# Side-chain swaps in a minibinder against a VapC ribonuclease

The target, a bacterial PIN domain ribonuclease of the VapC toxin family: MKKDKVFIDTDVILDLLTEREPHFEAAVELFLQIQDKAILAYTSPVVIANIFYILNRRLDRKKAIQSLIKIKSLVKALNCGDRVIELALSSDFKDFEDSIQYYTALENNINILITRNVKDYKTANITISTPLEYIKSK

The starting design, a 94-residue minibinder: SRRHLAEGLTQKQRNEMRADIRALALEWAKKNPDGKLSDEQEDEIKASLRPIAQKFFPGVSEDDLNYLVAYMNFIFHFMFPELVLDVQDAIANQ

Backbone model:
Amino acid sequence: MKKDKVFIDTDVILDLLTEREPHFEAAVELFLQIQDKAILAYTSPVVIANIFYILNRRLDRKKAIQSLIKIKSLVKALNCGDRVIELALSSDFKDFEDSIQYYTALENNINILITRNVKDYKTANITISTPLEYIKSK
Amino acid sequence: SRRHLAEGLTQKQRNEMRADIRALALEWAKKNPDGKLSDEQEDEIKASLRPIAQKFFPGVSEDDLNYLVAYMNFIFHFMFPELVLDVQDAIANQ
């Protein structure tokens, strides 16, 4: 049985880690499926670094690292190198970081990107979905 | 479909549910300050989550209740490591 491979962006992971309403419950349901291995979940090193900076400022280094260890037990960080940056710099994305996430997913053959901000990915040629939309479609 | 059961709660109810799960996780962090849980303790935690699930979702089917326990167990395990750190810090400052 072929499982979906999904890319998870920064805000979805932060919704889980910070218990952020109204998005927390859908993030929990998504990650429960990831824990149960019904979905294969990926992210980028840039997402991991951004989460560290946010959590370290919000909490402390020990708790930020602890949270990231938990996330890494569920989500694999993809290779994000020179070609991704080249594509991102040539793109029309309004937010440069979003272009990095998109091209990281694309270059690693991940055809589903899960984000709160679907319209930030208007130029995408892969499936862009919120956690709630994704859960409802399954 | 059962995967949206928690969204049927009010914000106040969701906050209360998370508070109940956090209280259980803190209790276990105090019992196990090394952060290690045996298989038997994991089963005991799930058994403790069942009445919490029933409090917020009375009268649901056994299948829905099992899903809700799994849902709450995930939340428990997301809270637990941070609470273990808090307990360890409190012990170290005695």
């Amino acid at each position: 049985m072929k499982k979906d491979k999904v890319f998870i962006d920064t805000d979805v992971i932060l919704d889980l880690l910070t218990e952020r309403e109204p998005h927390f419950e859908a993030a929990v349901e998504l990650f429960l499926q990831i824990q149960d291995k019904a979905i294969l979940a990926y992210t980028s090193p840039v997402v991991i670094a951004n989460i560290f900076y946010i959590l370290n400022r919000r909490l402390d280094r020990k708790k930020a690292i602890q949270s990231l260890i938990k996330i890494k037990s569920l989500v694999k960080a993809l290779n994000c190198g020179d070609r991704v940056i080249e594509l991102a710099l040539s793109s029309d994305f309004k937010d440069f970081e979003d272009s990095i996430q998109y091209y990281t997913a694309l270059e690693n053959n991940i055809n589903i990107l899960i984000t709160r901000n679907v319209k930030d990915y208007k130029t995408a040629n892969i499936t862009i979905s919120t956690p709630l939309e994704y859960i409802k479609s399954k | 479909s059962r995967r949206h059961l928690a969204e049927g709660l009010t914000q106040k109810q969701r906050n209360e549910m998370r508070a109940d799960i956090r209280a259980l996780a803190l209790e276990w962090a105090k019992k196990n300050p090394d952060g290690k849980l045996s298989d038997e303790q994991e089963d005991e935690i799930k058994a403790s989550l069942r009445p919490i699930a029933q409090k917020f979702f009375p009268g649901v089917s056994e299948d829905d209740l099992n899903y809700l326990v799994a849902y709450m167990n995930f939340i428990f395990h997301f809270m637990f490591p941070e609470l273990v750190l808090d307990v360890q810090d409190a012990i170290a400052n005695q």

The site on the target has a hydrophobic center that includes L16, L17, F24, V28, F31, L32, I71 and L74. It is bordered by the acidic E19, E21, E25 and E29 and by the basic K62 and K63. Binder helix 4 crosses the center and reaches these lysines, helix 2 faces the acidic border, and helix 1 lies near target I135 and K136.

All structures here, and all effects on binding, are computed rather than measured. Each mutant is built on and compared with the running best, initially the starting design.

## Y67L/I75M

In binder helix 4, Y67 hydrogen-bonds to target E29 and rests against L32, while I75 contacts target F24 and V28. The Y67L/I75M variant should bind the target less tightly than the running best, and is set aside.

M75 keeps the isoleucine's partners, but L67 makes no lasting contact. Losing the tyrosine's reach and hydroxyl is a plausible cause, although the more flexible methionine may also contribute.

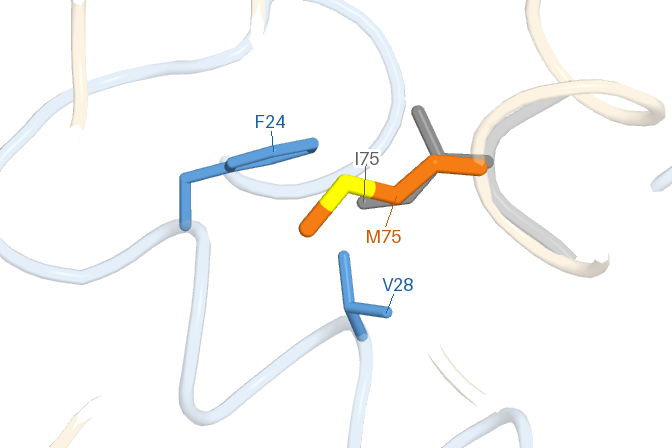
I75M beside target F24 and V28, with the old side chain gray, the new one orange and target residues blue. Here and below, any dashes link polar atoms that lie close in one sampled model; the text goes by what most predictions agree on, which may be fewer bonds.

## R18K

R18, in binder helix 2, lies against target E19 and F24 and forms salt bridges with E19, E21 and E25. For R18K, predicted binding is essentially unchanged relative to the running best, so arginine stays.

K18 still touches target E19 and F24, keeps the bridge to E21 and adds a hydrogen bond to the E19 backbone. A long, positive side chain appears sufficient, even without arginine's wider network.

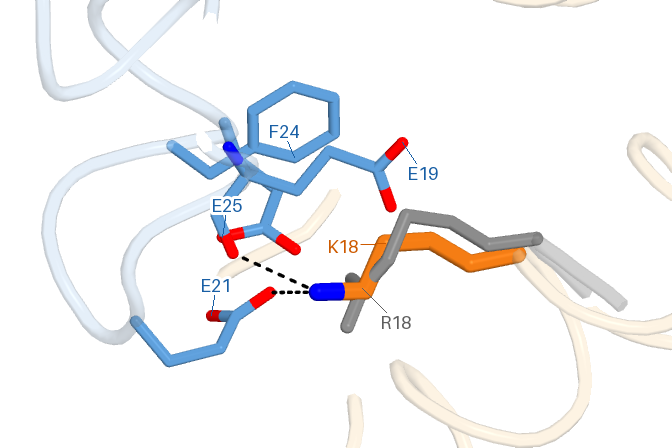
R18K among target E19, E21, F24 and E25.

## F78Y

F78 extends from binder helix 4 to target L16, L17, K70 and I71. The short version for F78Y: binding is predicted to be far worse, and the swap is dropped.

Y78 touches target L74 instead, and the binder shifts position. Binder H4 leaves target I135 and K136, while new contacts appear elsewhere, including binder F80 with target K70. The added hydroxyl probably cannot be accommodated in this largely nonpolar pocket, where it would need both room and a hydrogen-bond partner.

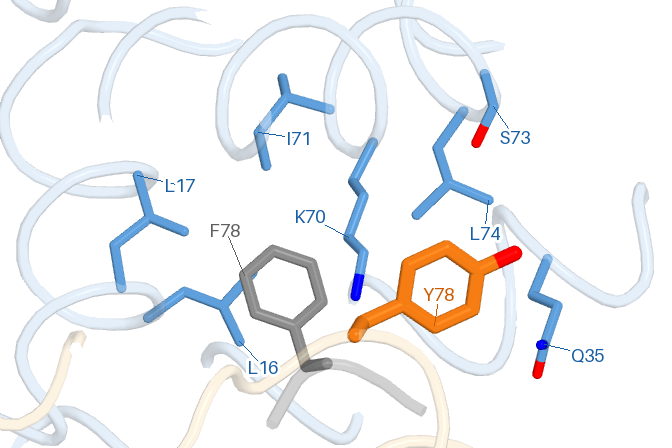
F78Y with target L16, L17, Q35, K70, I71, S73 and L74.

## Q41D/D63S

Neither Q41 in binder helix 3 nor D63 in helix 4 has a persistent partner on the target. After Q41D/D63S, the binder is expected to hold on about as tightly as the running best does, and neither swap is kept.

Both new residues also stay off the interface, which fits the neutral result. Binder F78 picks up target L74, without evident benefit.

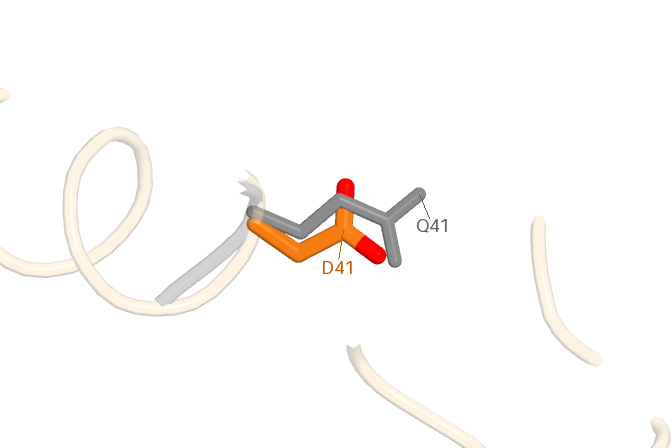
Q41D, with no target residue near enough to be drawn.

## H4A

H4, in binder helix 1, leans against target I135 and K136. The H4A variant should bind about as well as the running best, which remains in place.

A4 gives up those contacts, and its backbone hydrogen-bonds to target E29. Either the histidine contributes little or the new bond offsets its loss.

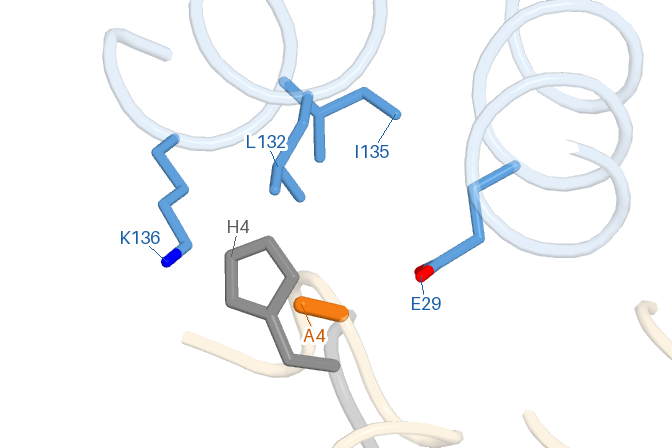
H4A near target E29, L132, I135 and K136.

## E7N/R18T

Binder E7, in helix 1, only grazes target L132, whereas R18 contacts target F24 and pairs with E19, E21 and E25. For E7N/R18T, the computed verdict is weakened binding, and the pair is discarded.

N7 remains marginal, and T18 merely brushes target E19 and F24, with no salt bridges. Since lysine is tolerated at position 18, lost charge and reach there are the likely cause, though the swaps are not tested separately.

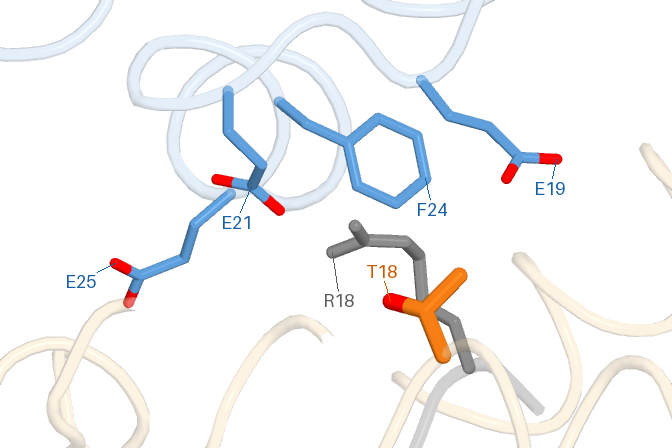
R18T facing target E19, E21, F24 and E25.

## F74V

F74, in binder helix 4, touches target L16, V28, F31, Q35 and L74. In short, F74V is predicted to bind better, and it becomes the running best.

V74 sits against target V28 and L32. Its neighbors gain contacts: binder A70 meets target L32, and binder F78 reaches target F31 and L74. Replacing the bulky, rigid ring with an aliphatic side chain may let the helix settle more snugly, even though position 74 itself touches less.

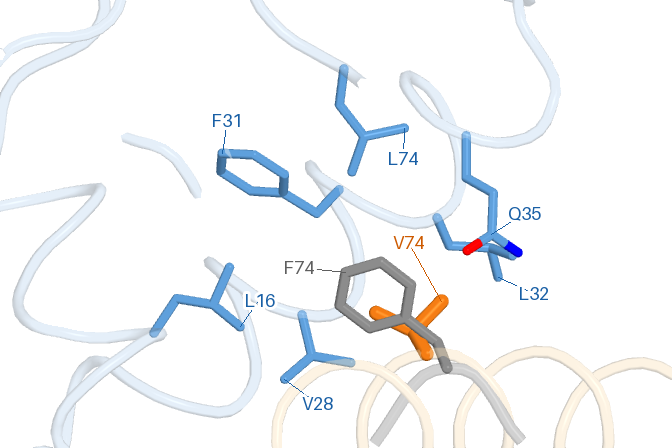
F74V among target L16, V28, F31, L32, Q35 and L74.

## R14Y/L85T

R14 in binder helix 2 forms salt bridges with target E21 and E25, and L85 in helix 4 lies along target K62, K63 and Q66. After R14Y/L85T, the binder is predicted to hold on more loosely than the running best does, so both are reverted.

Y14 touches target F24 and E25 without pairing charges, and T85 loses target Q66. Binder R18 also loses its bridge to target E25, and binder D89 comes close to the like-charged target D60. Poorer electrostatics and reduced packing could both contribute.

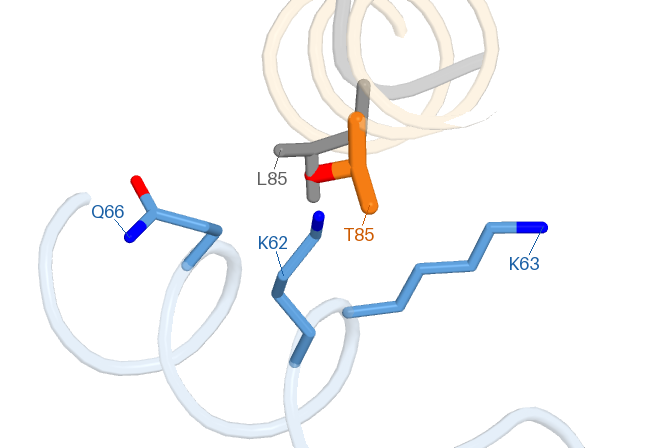
L85T beside target K62, K63 and Q66.

## H4R

In the running best, binder H4 makes only glancing contact with target E29 and L132. The H4R variant should bind about equally well, and is not adopted.

R4 lies against target A26, E29 and L132 and forms a salt bridge with E29. These added contacts do not explain the neutral outcome.

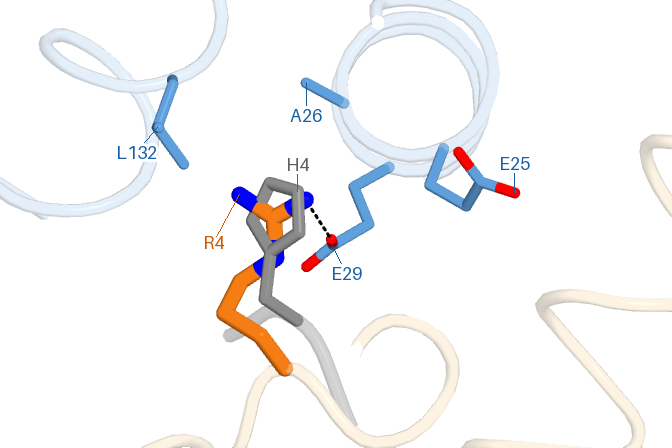
H4R with target E25, A26, E29 and L132.

## R2H

R2, in binder helix 1, just skims target E29 and I135. For R2H, modelled binding is about level with the running best, so R2 remains.

H2 has no regular contact with the target. The arginine's marginal interactions probably offer little to lose.

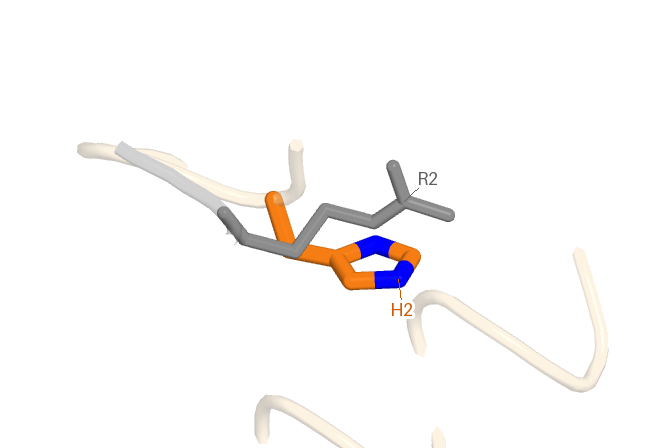
R2H, with no target residue within drawing distance.

## H4R/Y71H

Binder H4 lightly touches target E29 and L132, while Y71 in helix 4 covers target E25, V28 and E29. The short version for H4R/Y71H: worse binding is expected, and the pair is not carried forward.

H71 hydrogen-bonds to target E25 and keeps V28 but loses E29, while R4 only grazes target L132 and K136. Because H4R alone is neutral, Y71H is the likelier cause, perhaps because the smaller, more polar ring covers the target helix less well.

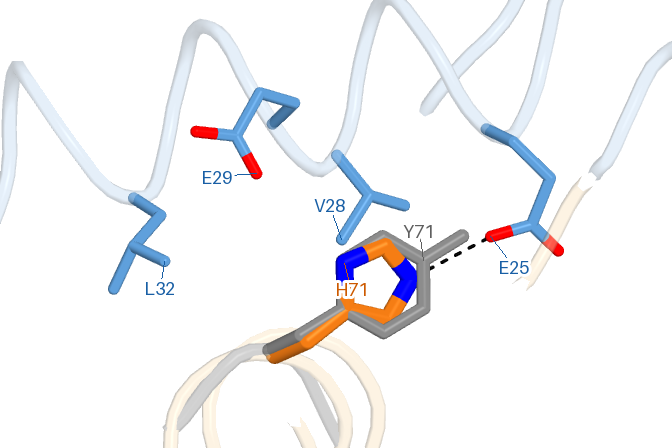
Y71H against target E25, V28, E29 and L32.

## S1H/N15D

S1 at the binder's N-terminus and N15 in helix 2 both lack stable target contacts. After S1H/N15D, the binder is predicted to hold on about as tightly as the running best, which is retained.

Neither H1 nor D15 engages the target, suggesting that these positions matter little to the interface.

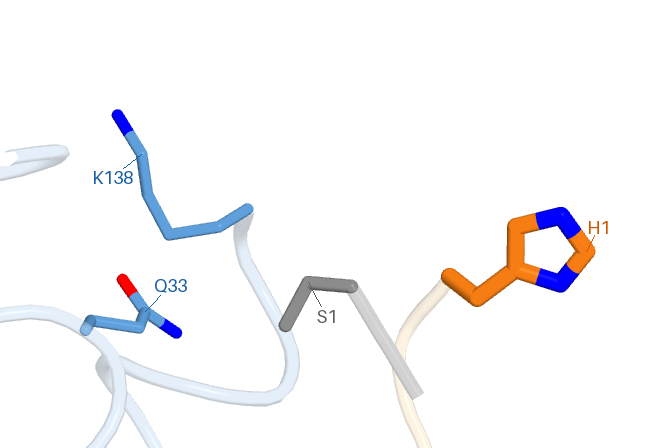
S1H with target Q33 and K138.

## R14K

Binder R14 pairs with target E21 and E25 and also rests on E25. The R14K variant should bind as well as the running best, and arginine is kept.

K14 preserves the packing and the salt bridge with target E25 but lets go of E21. As at position 18, retaining a positive charge seems to matter more than retaining every bridge.

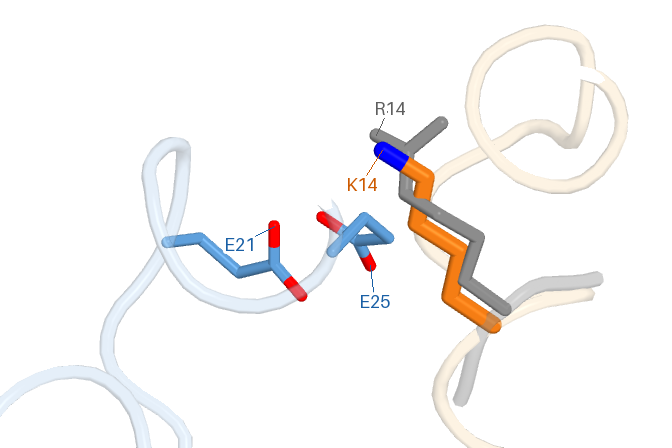
R14K facing target E21 and E25.

## R3F/E82L

R3 in binder helix 1 contacts target I135 and K136, and E82 in helix 4 lies against target K63 and forms a salt bridge with it. For R3F/E82L, predicted binding is improved, and both swaps join F74V in the running best.

F3 nestles among target E25, A26, E29, L132 and I135, and L82 lies along target K63 and Q66. Elsewhere, binder Y67 adds packing against target E29, while binder A70 and F78 lose target L32 and F31, respectively. Both new residues may bury nonpolar surface, including the carbon stems of polar side chains, but neither can be credited alone.

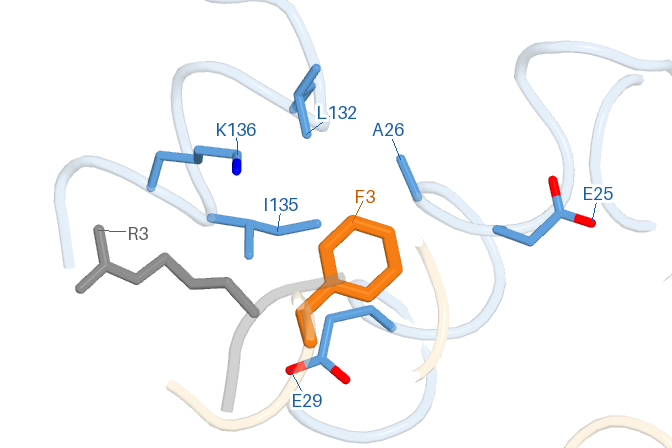
R3F among target E25, A26, E29, L132, I135 and K136.

## Y71K/F78A

Binder Y71 rests on target V28 and E29, and F78 fills the pocket of target L16, L17, K70, I71 and L74. In brief, Y71K/F78A is expected to bind worse, and is set aside.

K71 keeps target V28 and forms a salt bridge with E25, while binder R14 and R18 lose theirs to that glutamate. A78 no longer engages the pocket. The vacated pocket is a likely cost, and competition for E25 may add to it.

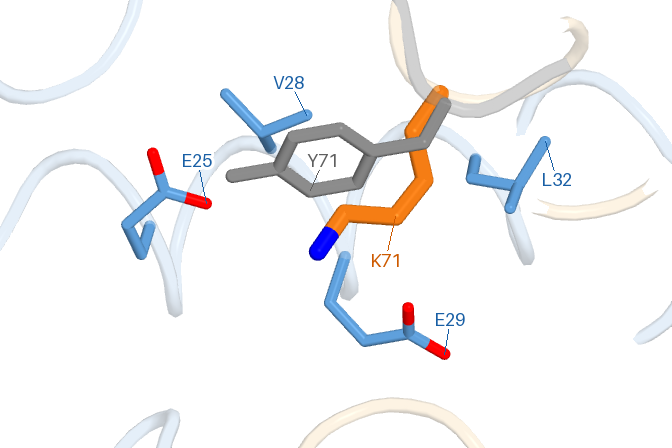
Y71K beside target E25, V28, E29 and L32.

## Q11K

Q11, in binder helix 2, touches target E21. After Q11K, the modelled binder holds on about as tightly as the running best does, so glutamine stays.

K11 finds no consistent partner. A positive charge near the acidic border apparently does not help by proximity alone.

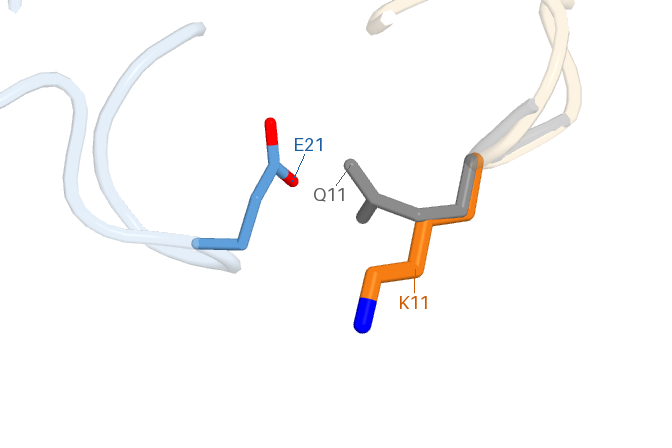
Q11K near target E21.

## V74L

Binder V74 sits against target V28 and L32. The V74L variant should bind about as well as the running best, which keeps its valine.

The leucine contacts target F31, L32 and Q35. Both aliphatic residues thus appear to fit, suggesting that phenylalanine's drawback is its greater bulk or rigid, flat shape.

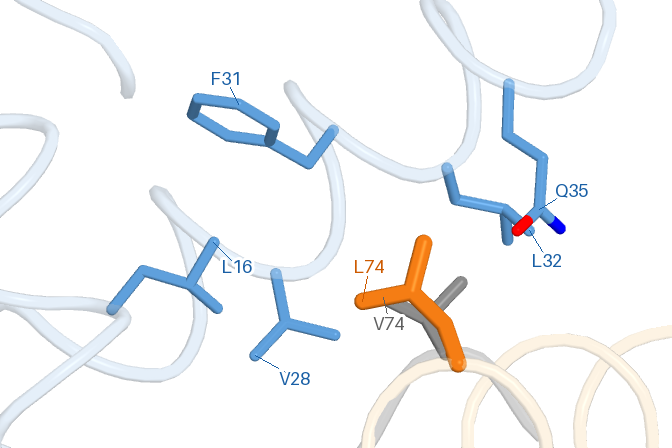
V74L among target L16, V28, F31, L32 and Q35.

## R22Y

R22, in binder helix 2, forms a salt bridge with target E19. For R22Y, computed binding is about unchanged, and the swap is not taken up.

Y22 makes no sustained contact. The lost bridge may be dispensable because binder R18 also pairs with target E19.

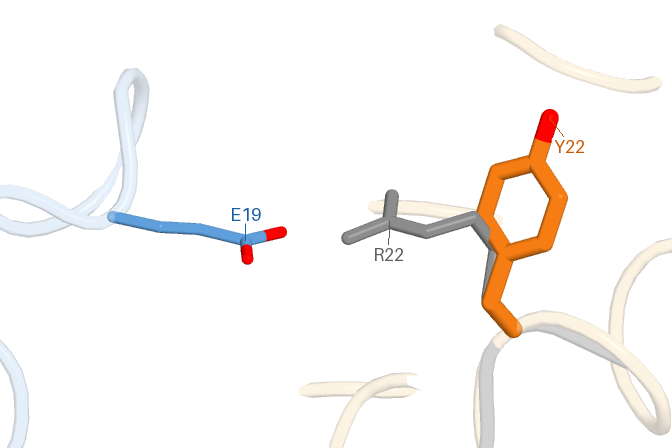
R22Y near target E19.

## I75L/F78Y

Binder I75 contacts target F24 and V28, and F78 is surrounded by target L16, L17, K70, I71 and L74. The short version for I75L/F78Y: predicted binding is worse, and the running best stands.

L75 keeps the same partners, whereas Y78 retains only target L16. Given the earlier result for F78Y alone, the hydroxyl is again the probable cause.

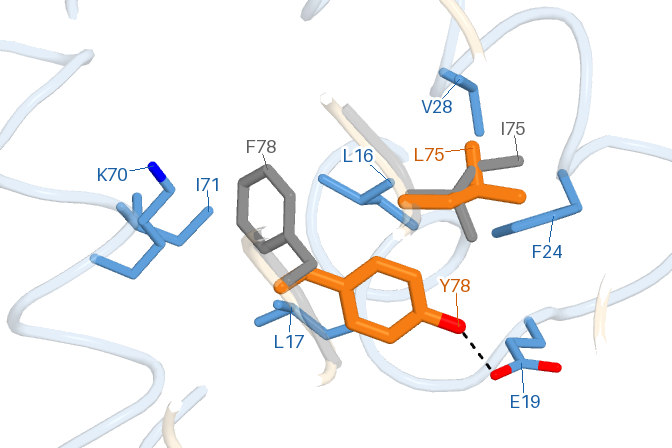
F78Y and I75L with target L16, L17, E19, F24, V28, K70 and I71.

## R3F/F74V/E82L

The best design overall: SRFHLAEGLTQKQRNEMRADIRALALEWAKKNPDGKLSDEQEDEIKASLRPIAQKFFPGVSEDDLNYLVAYMNVIFHFMFPLLVLDVQDAIANQ

It carries R3F/F74V/E82L, has a confidently modelled interface and is predicted to bind far better than the starting design.

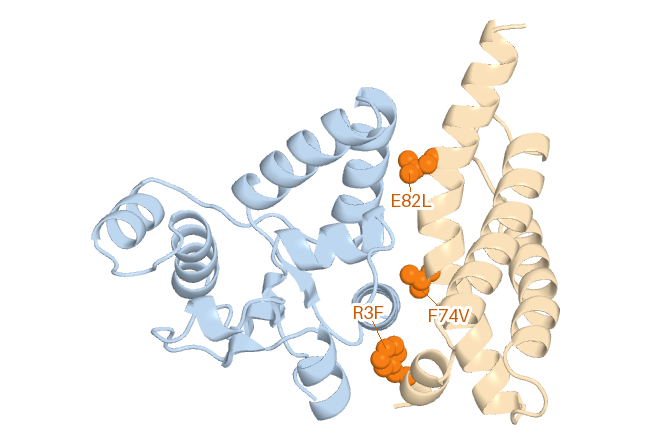
The final complex, with the target pale blue, the binder pale orange and the R3F/F74V/E82L side chains as orange spheres.

## What the target wants from a binder

The predictions favor an interface carried by binder helix 4 across the hydrophobic center. Position 78 does best with phenylalanine, and position 74 prefers valine or leucine to phenylalanine. The best design also keeps isoleucine at 75 and tyrosines at 67 and 71, which span the boundary between nonpolar and acidic surface, although the evidence for these comes from double mutants.

At the acidic border, the predictions favor long, positive side chains at binder positions 14 and 18, each of which accepts lysine in place of arginine. At the edges of the site, phenylalanine at 3 and leucine at 82 are favored as a pair. The swaps tried at binder positions 1, 2, 4, 11, 15, 22, 41 and 63 make little predicted difference.

The clearest thing to avoid is tyrosine at 78. Combinations that empty that pocket, replace the tyrosine at 67 or 71, or remove the charge at 14 or 18 are also predicted to weaken binding.